# Tuning a nanobody against a Rickettsia AsnC/Lrp protein

The target is the transcription regulator AsnC/Lrp ligand binding domain-containing protein from Rickettsia.

Target sequence, possibly a single domain: MKKKENEQIYKTAFQGLSYIVIRFKKIDFDIILPFIKKFINLDKSCVHIYTDSFLVNIAIMIPELREKVIPFLKKTKSPYLKEIQALNH

Starting nanobody, numbered sequentially rather than by an antibody scheme: QVQLVESGGGSVQAGGSLRLSCVASGDTFSIRLLGWFRQAPGKEREGVAALITSDGSTYYADSVKGRFTVSLDNAKNTVYLQMNSLKPEDTALYYCAAIALSSDPDDPFLPELYWGQGTQVTVSA

The predicted pose of the binder on its target:
């Protein structure tokens, strides 16, 4: 119960961050970096999917951040890694 | 849901040209990335060309730069790969791929990956 409620809060937060990325095509990477690092280290929780989705949305929508997020997509073992790497040529 | 259907593959002699087509159907408005990937026998699938739908920017593998062109016809929901100056090393099964955003209100903005069945390109010396 408490673990599932915490996961819903993290899901909602990453969905909101993804909305900002998609709508505004900008985000301050230095501000979000500690957030990304925290949740990547929880890589066996259900939050992992939403962290990966947020990173993928950054990689697609914000070209100047693409190289910065690719190492994190490798760490999440993102199912989209090869498709995102095609953009980094 | 998105469906992708490739066409235009075939056999051609080195130096020749082919144009691949990929028709997208379903929730096509949700597509953010369209790309071409290829897999030669005994090799891993690799990216060839990609297009970002929000700004039309295009990206190419170094091995195809200057020879291949990706383009999108929004009216037909069709992405093309124009392949010129073909070489035997371009021989592969070519796939169209799309990354779209989920429209599920419980899971908005989750990326979803779709693949076509592939179309064979064979380039003989």
């Amino acid at each position: 119960m408490k673990k599932k409620e915490n996961e819903q809060i993290y899901k909602t937060a990453f969905q909101g961050l993804s909305y900002i990325v998609i709508r505004f095509k900008k985000i301050d990477f230095d501000i979000i970096l500690p957030f990304i690092k925290k949740f990547i280290n929880l890589d066996k929780s259900c939050v992992h999917i939403y962290t990966d989705s947020f990173l993928v949305n950054i990689a697609i929508m914000i070209p100047e951040l693409r190289e910065k997020v690719i190492p994190f997509l490798k760490k999440t073992k993102s199912p989209y890694l090869k498709e995102i790497q095609a953009l980094n040529h | 849901q998105v469906q992708l259907v490739e066409s235009g593959g075939g056999s051609v002699q080195a130096g020749g040209s082919l144009r691949l087509s990929c028709v997208a159907s379903g929730d096509t408005f949700s597509i953010r990335l369209l790309g071409w990937f290829r897999q030669a026998p005994g090799k891993e699938r690799e990216g060839v060309a990609a297009l970002i739908t929000s700004d039309g920017s295009t990206y190419y593998a170094d091995s195809v730069k200057g020879r291949f062109t990706v383009s999108l016809d929004n009216a037909k929901n069709t992405v093309y790969l124009q392949m010129n100056s073909l070489k035997p090393e371009d021989t592969a099964l070519y796939y169209c791929a799309a990354i779209a955003l989920s429209s599920d209100p419980d899971d908005p903005f989750l990326p979803e990956l779709y693949w076509g069945q592939g179309t064979q390109v064979t380039v003989s010396a």

Every structure and binding outcome here comes from computation, not from laboratory measurement.

## 1. A50F

The nanobody swap A50F is predicted to bind worse than the starting design, which remains the current lead. A50, in CDR2, only grazes the target's L87. Phenylalanine offers that leucine more nonpolar surface but needs much more room. The mutant cannot be placed reliably on the target, so its contacts do not explain the decline.

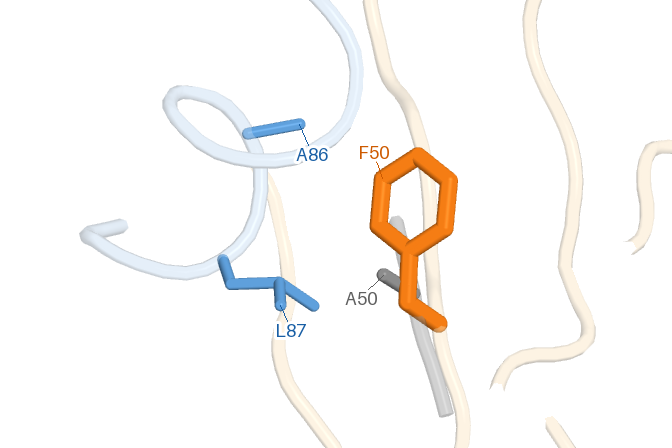
A50F near the target's A86 and L87, with the old side chain in gray, the new one in orange and target residues in blue. Throughout, dashed lines are the polar contacts of just the one model drawn; the text counts only contacts that most of the models share.

## 2. L113Y

L113Y makes a far poorer predicted binder. In the current lead, this CDR3 leucine rests against the target's Y80 and E83, whereas tyrosine yields no dependable model of the complex. A long, rigid ring may be too bulky for this spot.

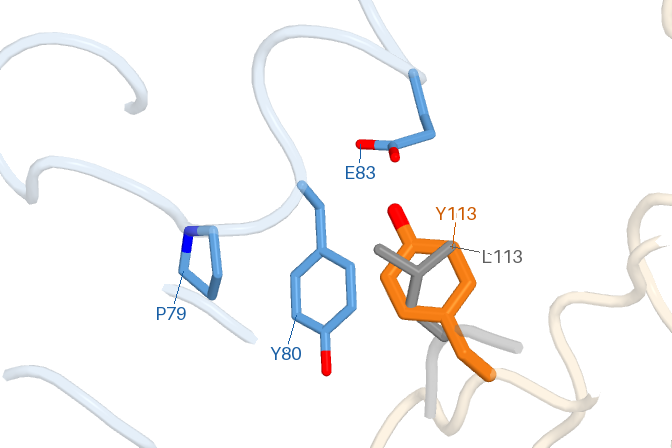
L113Y beside the target's P79, Y80 and E83.

## 3. F109Q

With F109Q, the nanobody is predicted to bind far worse. The ring of F109, in CDR3, lies across S18, Y19 and I22 on a target helix, while its backbone hydrogen-bonds to the target's N57. The mutant's placement is uncertain, but a flexible, polar glutamine probably covers this patch poorly.

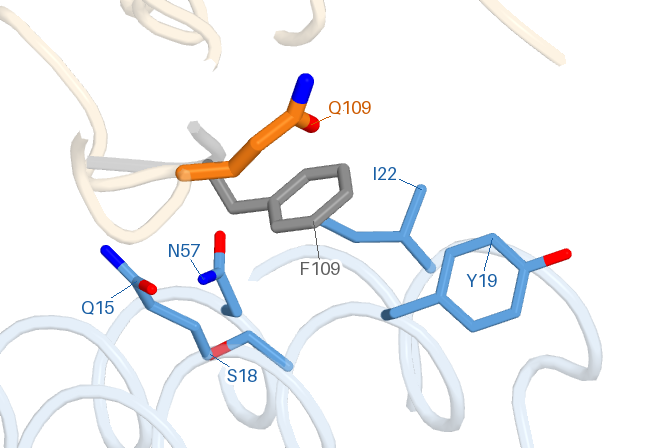
F109Q laid onto the current lead's pose, with the target's Q15, S18, Y19, I22 and N57.

## 4. F109N

F109N is also a far poorer predicted binder than the current lead. Asparagine carries the same amide as glutamine on a shorter stem, and again no convincing complex emerges. Both results suggest a cost to taking the ring off the target's Y19 and I22 with nothing similar to replace it.

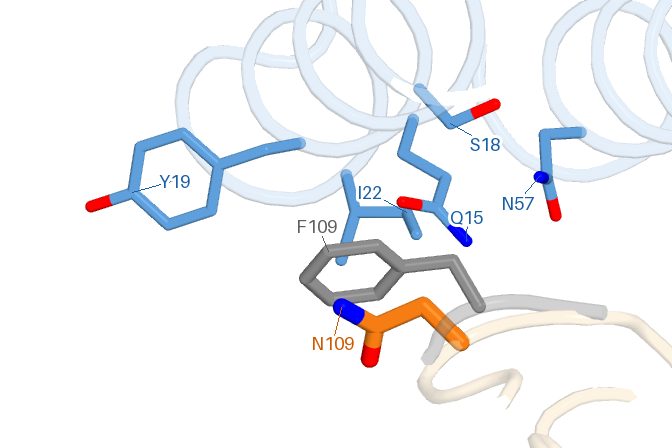
F109N overlaid on the current lead's pose, near the target's Q15, S18, Y19, I22 and N57.

## 5. S54E+Y59V+L110Q

The mutant S54E+Y59V+L110Q is predicted to bind far worse. In the current lead's CDR2, S54 brushes the target's K25 and M61, and Y59 hydrogen-bonds to the target's R66 while leaning on L87. In CDR3, L110 meets the target's Y50.

Valine lacks tyrosine's hydroxyl, glutamine makes a hydrophobic position polar, and glutamate adds a charge. Any of these could matter, but the swaps come together and give no trustworthy structure, so none can be singled out.

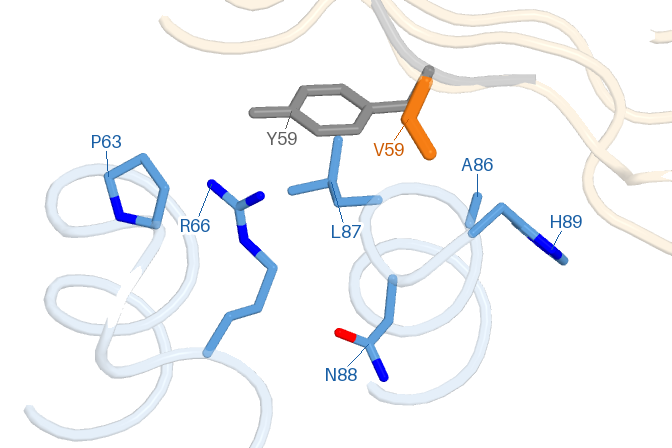
Y59V superimposed on the current lead's pose, with the target's P63, R66, A86, L87, N88 and H89.

## 6. I99L+P108R+F109S

Combining I99L+P108R+F109S in CDR3 gives a far poorer predicted binder. Before the swaps, I99 sits against the target's I60 and Y80, P108 against its Q15, and F109 against its S18, Y19 and I22. Afterward the binding geometry is unresolved. A reshaped hydrophobic side chain, a loop without proline's restraint and a missing ring are all plausible causes.

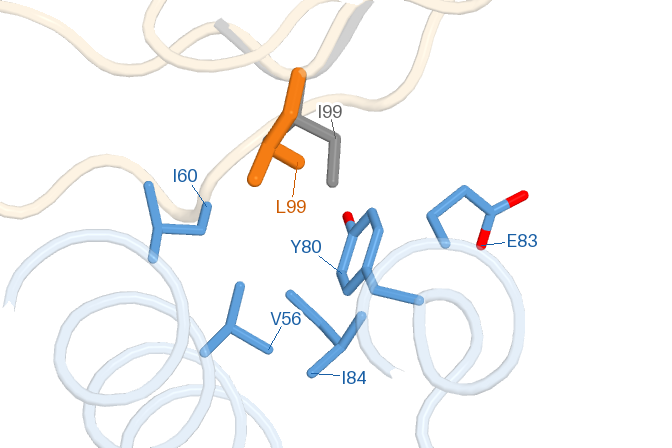
I99L from this mutant, laid onto the current lead's pose among the target's V56, I60, Y80, E83 and I84.

## 7. I99L

On its own, I99L is predicted to bind far worse. Isoleucine's contacts with the target's I60 and Y80 give way to a complex that cannot be modelled with confidence. Leucine has the same size but branches farther from the backbone, so shape appears to matter here as well as hydrophobicity. This swap could account for the previous mutant's decline, though that does not clear its companions.

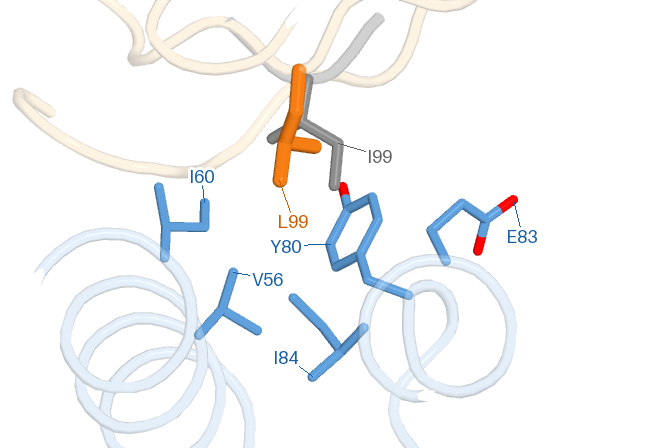
I99L among the target's V56, I60, Y80, E83 and I84.

## 8. F109G

F109G leaves the nanobody a far poorer predicted binder. Glycine removes the side chain that covers the target's S18, Y19 and I22, and the mutant finds no reliable placement. The backbone could in principle still bond to the target's N57, so the likely costs are the uncovered patch and a looser loop.

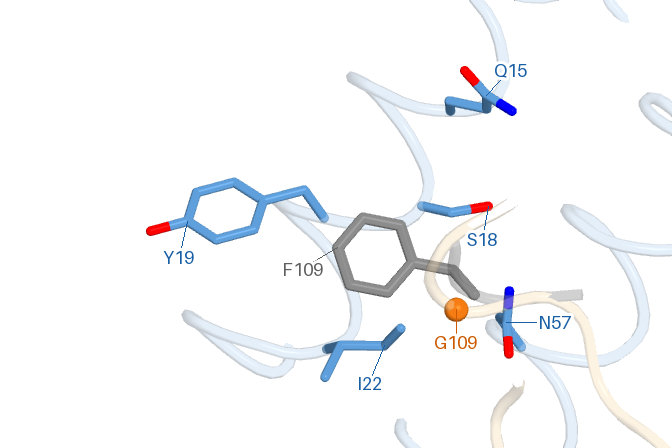
F109G placed on the current lead's pose, with the target's Q15, S18, Y19, I22 and N57.

## 9. E112P

The E112P mutant is predicted to bind far worse. E112, in CDR3, makes only glancing contact with the target's Y80, and the proline version has no well-defined complex, so contacts explain little. Proline restricts backbone angles and removes a backbone hydrogen-bond donor, which may disturb the neighboring nanobody residues P111 and L113.

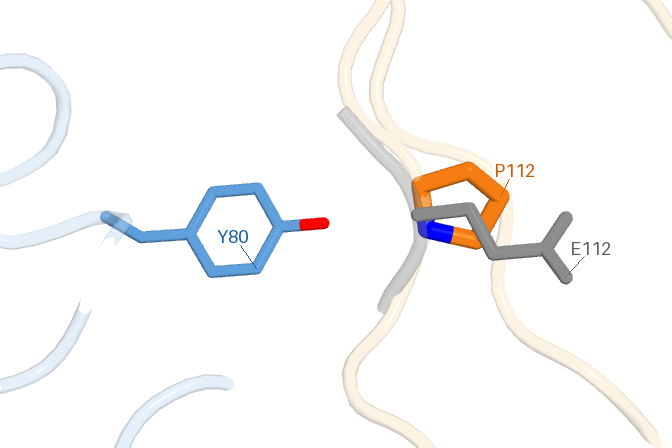
E112P next to the target's Y80.

## 10. P111E

P111E produces a far poorer predicted binder, and the starting design is still the current lead. P111, in CDR3, nestles among the target's S53, V56 and Y80, with a backbone hydrogen bond to Y80. The mutant's arrangement is unclear, but burying a charged glutamate in this largely nonpolar site would probably be costly.

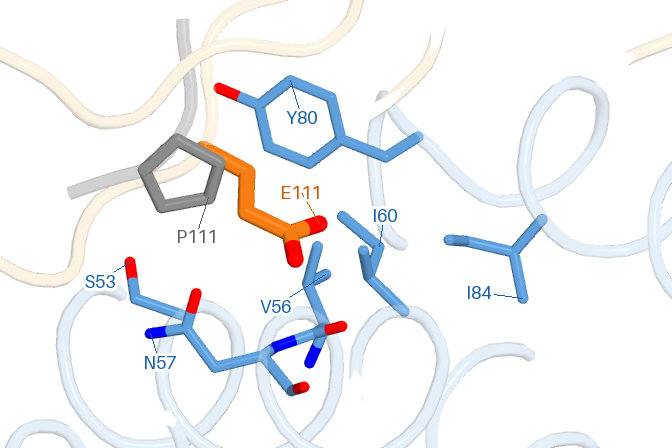
P111E overlaid on the current lead's pose, amid the target's S53, V56, N57, I60, Y80 and I84.

## 11. L33F

L33F is predicted to bind far better, and this mutant becomes the current lead. Leucine at this CDR1 position touches the target's L87, while phenylalanine reaches both L87 and E83, a helical turn apart. The broad ring probably fills the space along that helix more completely, since even a glutamate has a nonpolar stem to lean on.

Other contacts shift too. The nanobody's I99 trades the target's Y80 for E83, and framework residue W115 loses its contact with that glutamate.

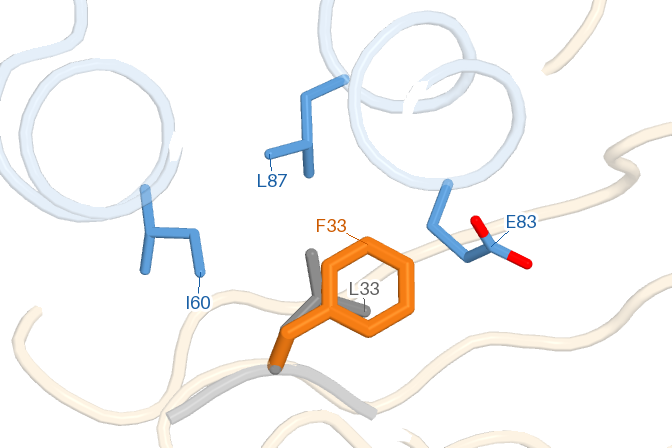
L33F with the target's I60, E83 and L87.

## 12. P111V

Adding P111V yields a better predicted binder, which takes over as the current lead with L33F retained. Valine keeps proline's contacts with the target's S53, V56 and Y80 and the backbone hydrogen bond to Y80, and it adds a backbone bond to S53. Unlike proline, it has a backbone NH to donate, and unlike glutamate, it is nonpolar. That combination may explain the gain.

Elsewhere, the nanobody's R32 and I52 now meet the target's I60, and I99 regains the target's Y80.

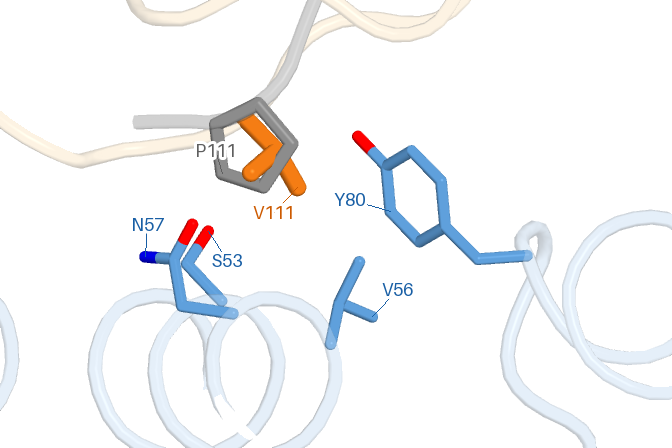
P111V among the target's S53, V56, N57 and Y80.

## 13. Y59S+V111L+L113N

Y59S+V111L+L113N is predicted to bind about as well as the current lead and is not carried forward. S59 gives up the hydrogen bond to the target's R66, but still touches L87 and now bonds to its backbone. L111 keeps valine's contacts and also reaches the target's N57. N113 stays against the target's Y80, replaces leucine's packing against E83 with a hydrogen bond, and bonds to the backbone of P79.

The nanobody's R45 also gains a backbone bond to the target's K82, and A50 settles against the target's A86 and L87. New contacts do not guarantee better predicted binding, and here gains and losses may cancel.

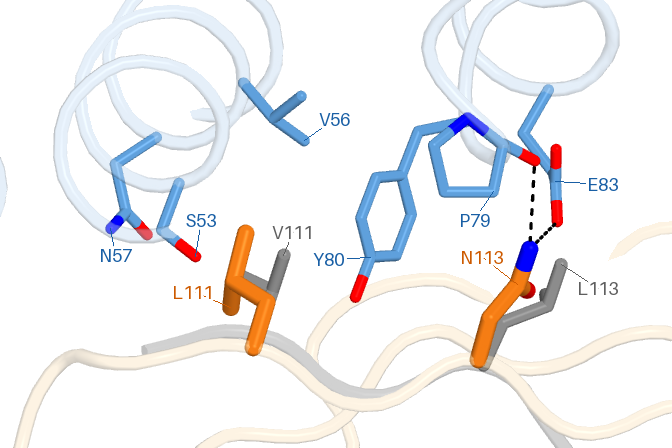
V111L and L113N with the target's S53, V56, N57, P79, Y80 and E83.

## 14. P108Y+F109G+L113N

P108Y+F109G+L113N is a better predicted binder, and all three swaps enter the current lead. The outgoing F109 covers the target's Q15, S18, Y19 and I22, whereas G109 keeps only the backbone bond to N57. Next door, P108 touches just the target's Q15, but Y108 spreads over Q15, Y19 and I22 and makes a backbone bond to Q15.

Since F109G alone is predicted to bind far worse in the starting design, a reasonable inference is that tyrosine takes over the missing ring's job. The patch seems to need aromatic cover, which either position can supply.

N113 again touches the target's Y80 and hydrogen-bonds to E83 and the P79 backbone. In the framework, R45 gains a backbone bond to the target's K82 and W115 returns to the target's E83, while D107 in CDR3 loses its salt bridge with the target's K11. No single swap can be credited with the net gain.

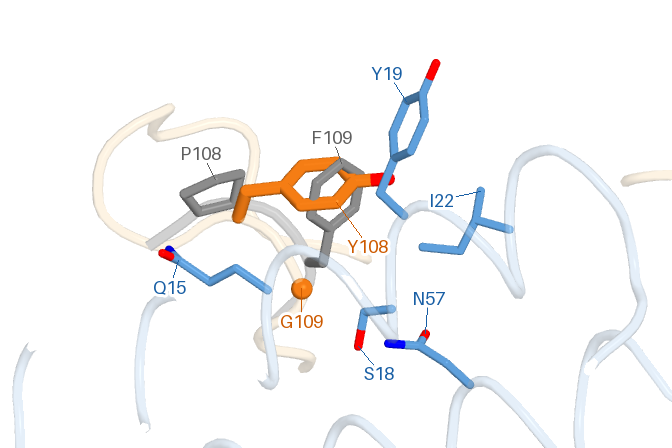
F109G and P108Y beside the target's Q15, S18, Y19, I22 and N57.

## 15. Y108F

Predicted binding is essentially unchanged with Y108F, so the current lead keeps tyrosine. Phenylalanine holds on to the target's Y19 and the backbone bond to Q15, but no longer lies against Q15 or I22. This suggests that the ring matters more than its hydroxyl.

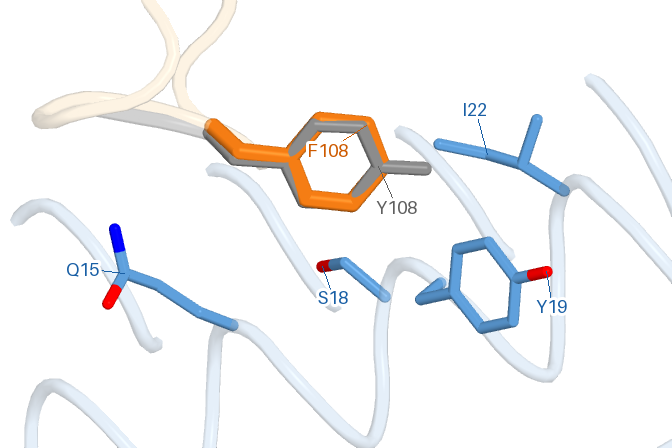
Y108F near the target's Q15, S18, Y19 and I22.

## 16. D106L

D106L is a comparable predicted binder, and the current lead stays. D106, in CDR3, uses its backbone to hydrogen-bond to the target's K11 and Q15, and leucine retains the bond to Q15. A position that works through its backbone may accept very different side chains, and the bond to K11 appears dispensable here.

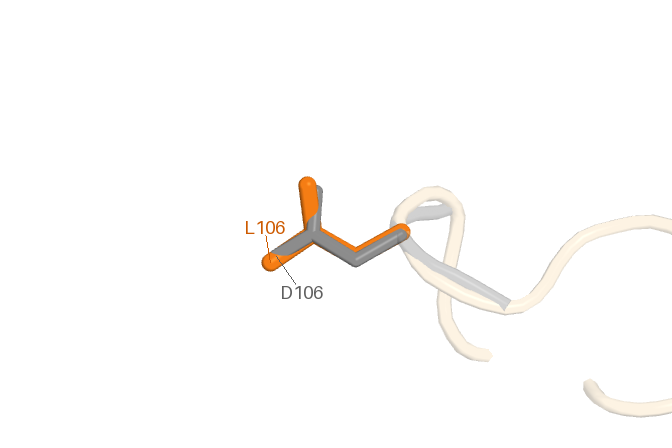
D106L, with no target residue close enough to be drawn.

## 17. A50F+I99M+N113S

With A50F+I99M+N113S, the nanobody is predicted to bind far worse, and the swaps are dropped. F50 presses against the target's A86 and L87, which alanine only skims. M99 keeps the target's Y80 and E83 but loses V56 and I60. The shorter S113 still touches the target's Y80 and bonds to E83, yet misses the P79 backbone.

The nanobody's R32 also leaves the target's I60, and R45 loses its bond to the target's K82. Earlier results make positions 50 and 99 plausible contributors, but this mutant cannot separate the three swaps.

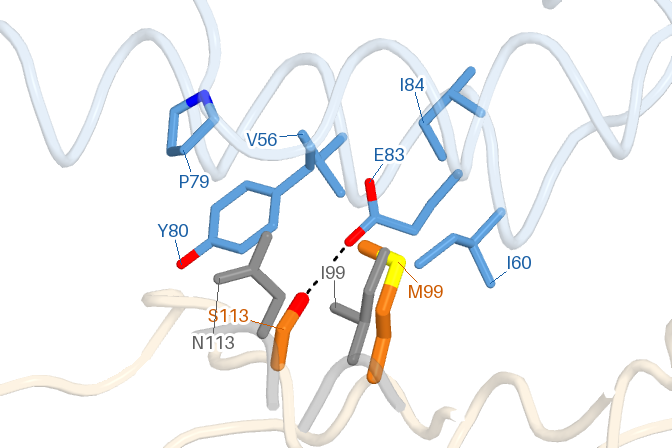
I99M and N113S with the target's V56, I60, P79, Y80, E83 and I84.

## The final design

The best predicted binder is mutant 14, which carries L33F+P108Y+F109G+P111V+L113N relative to the start. It is predicted to bind far better than the starting nanobody, and its interface is modelled with confidence.

Final sequence: QVQLVESGGGSVQAGGSLRLSCVASGDTFSIRFLGWFRQAPGKEREGVAALITSDGSTYYADSVKGRFTVSLDNAKNTVYLQMNSLKPEDTALYYCAAIALSSDPDDYGLVENYWGQGTQVTVSA

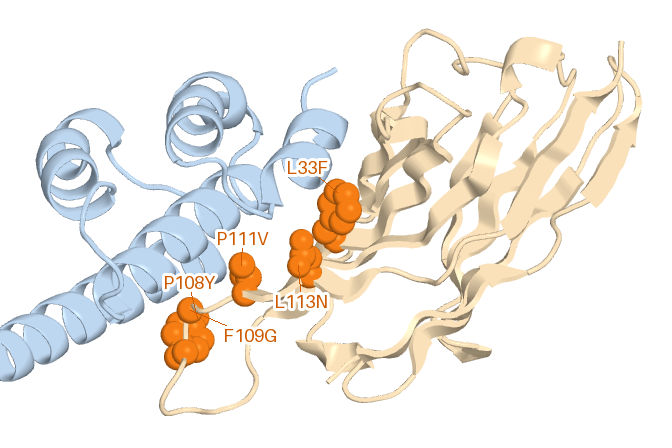
The whole final complex, with the target in pale blue, the nanobody in pale orange and side chains that differ from the start as orange spheres.

## What this target wants from a binder

The predictions favor nonpolar cover over the target's helices, supported by hydrogen bonds. The target's Y19 and I22 suit an aromatic ring from CDR3, at position 109 or 108. Around its V56, I60 and Y80, the favored nanobody residues are isoleucine at 99 and a nonpolar residue with a free backbone NH, such as valine, at 111. Along its E83 and L87, phenylalanine at nanobody position 33 is strongly preferred to leucine.

Polar contacts in the final model include the nanobody's Y59 with the target's R66, and a salt bridge from framework E44 to the target's K82. Asparagine at 113 can bond to the target's P79 and E83, though its own contribution is never isolated. Position 106 and the hydroxyl of Y108 appear to allow some freedom.

In the nanobody, the predictions disfavor removing the ring at 109 without a replacement, leucine at 99, glutamate at 111, proline at 112, phenylalanine at 50 and tyrosine at 113.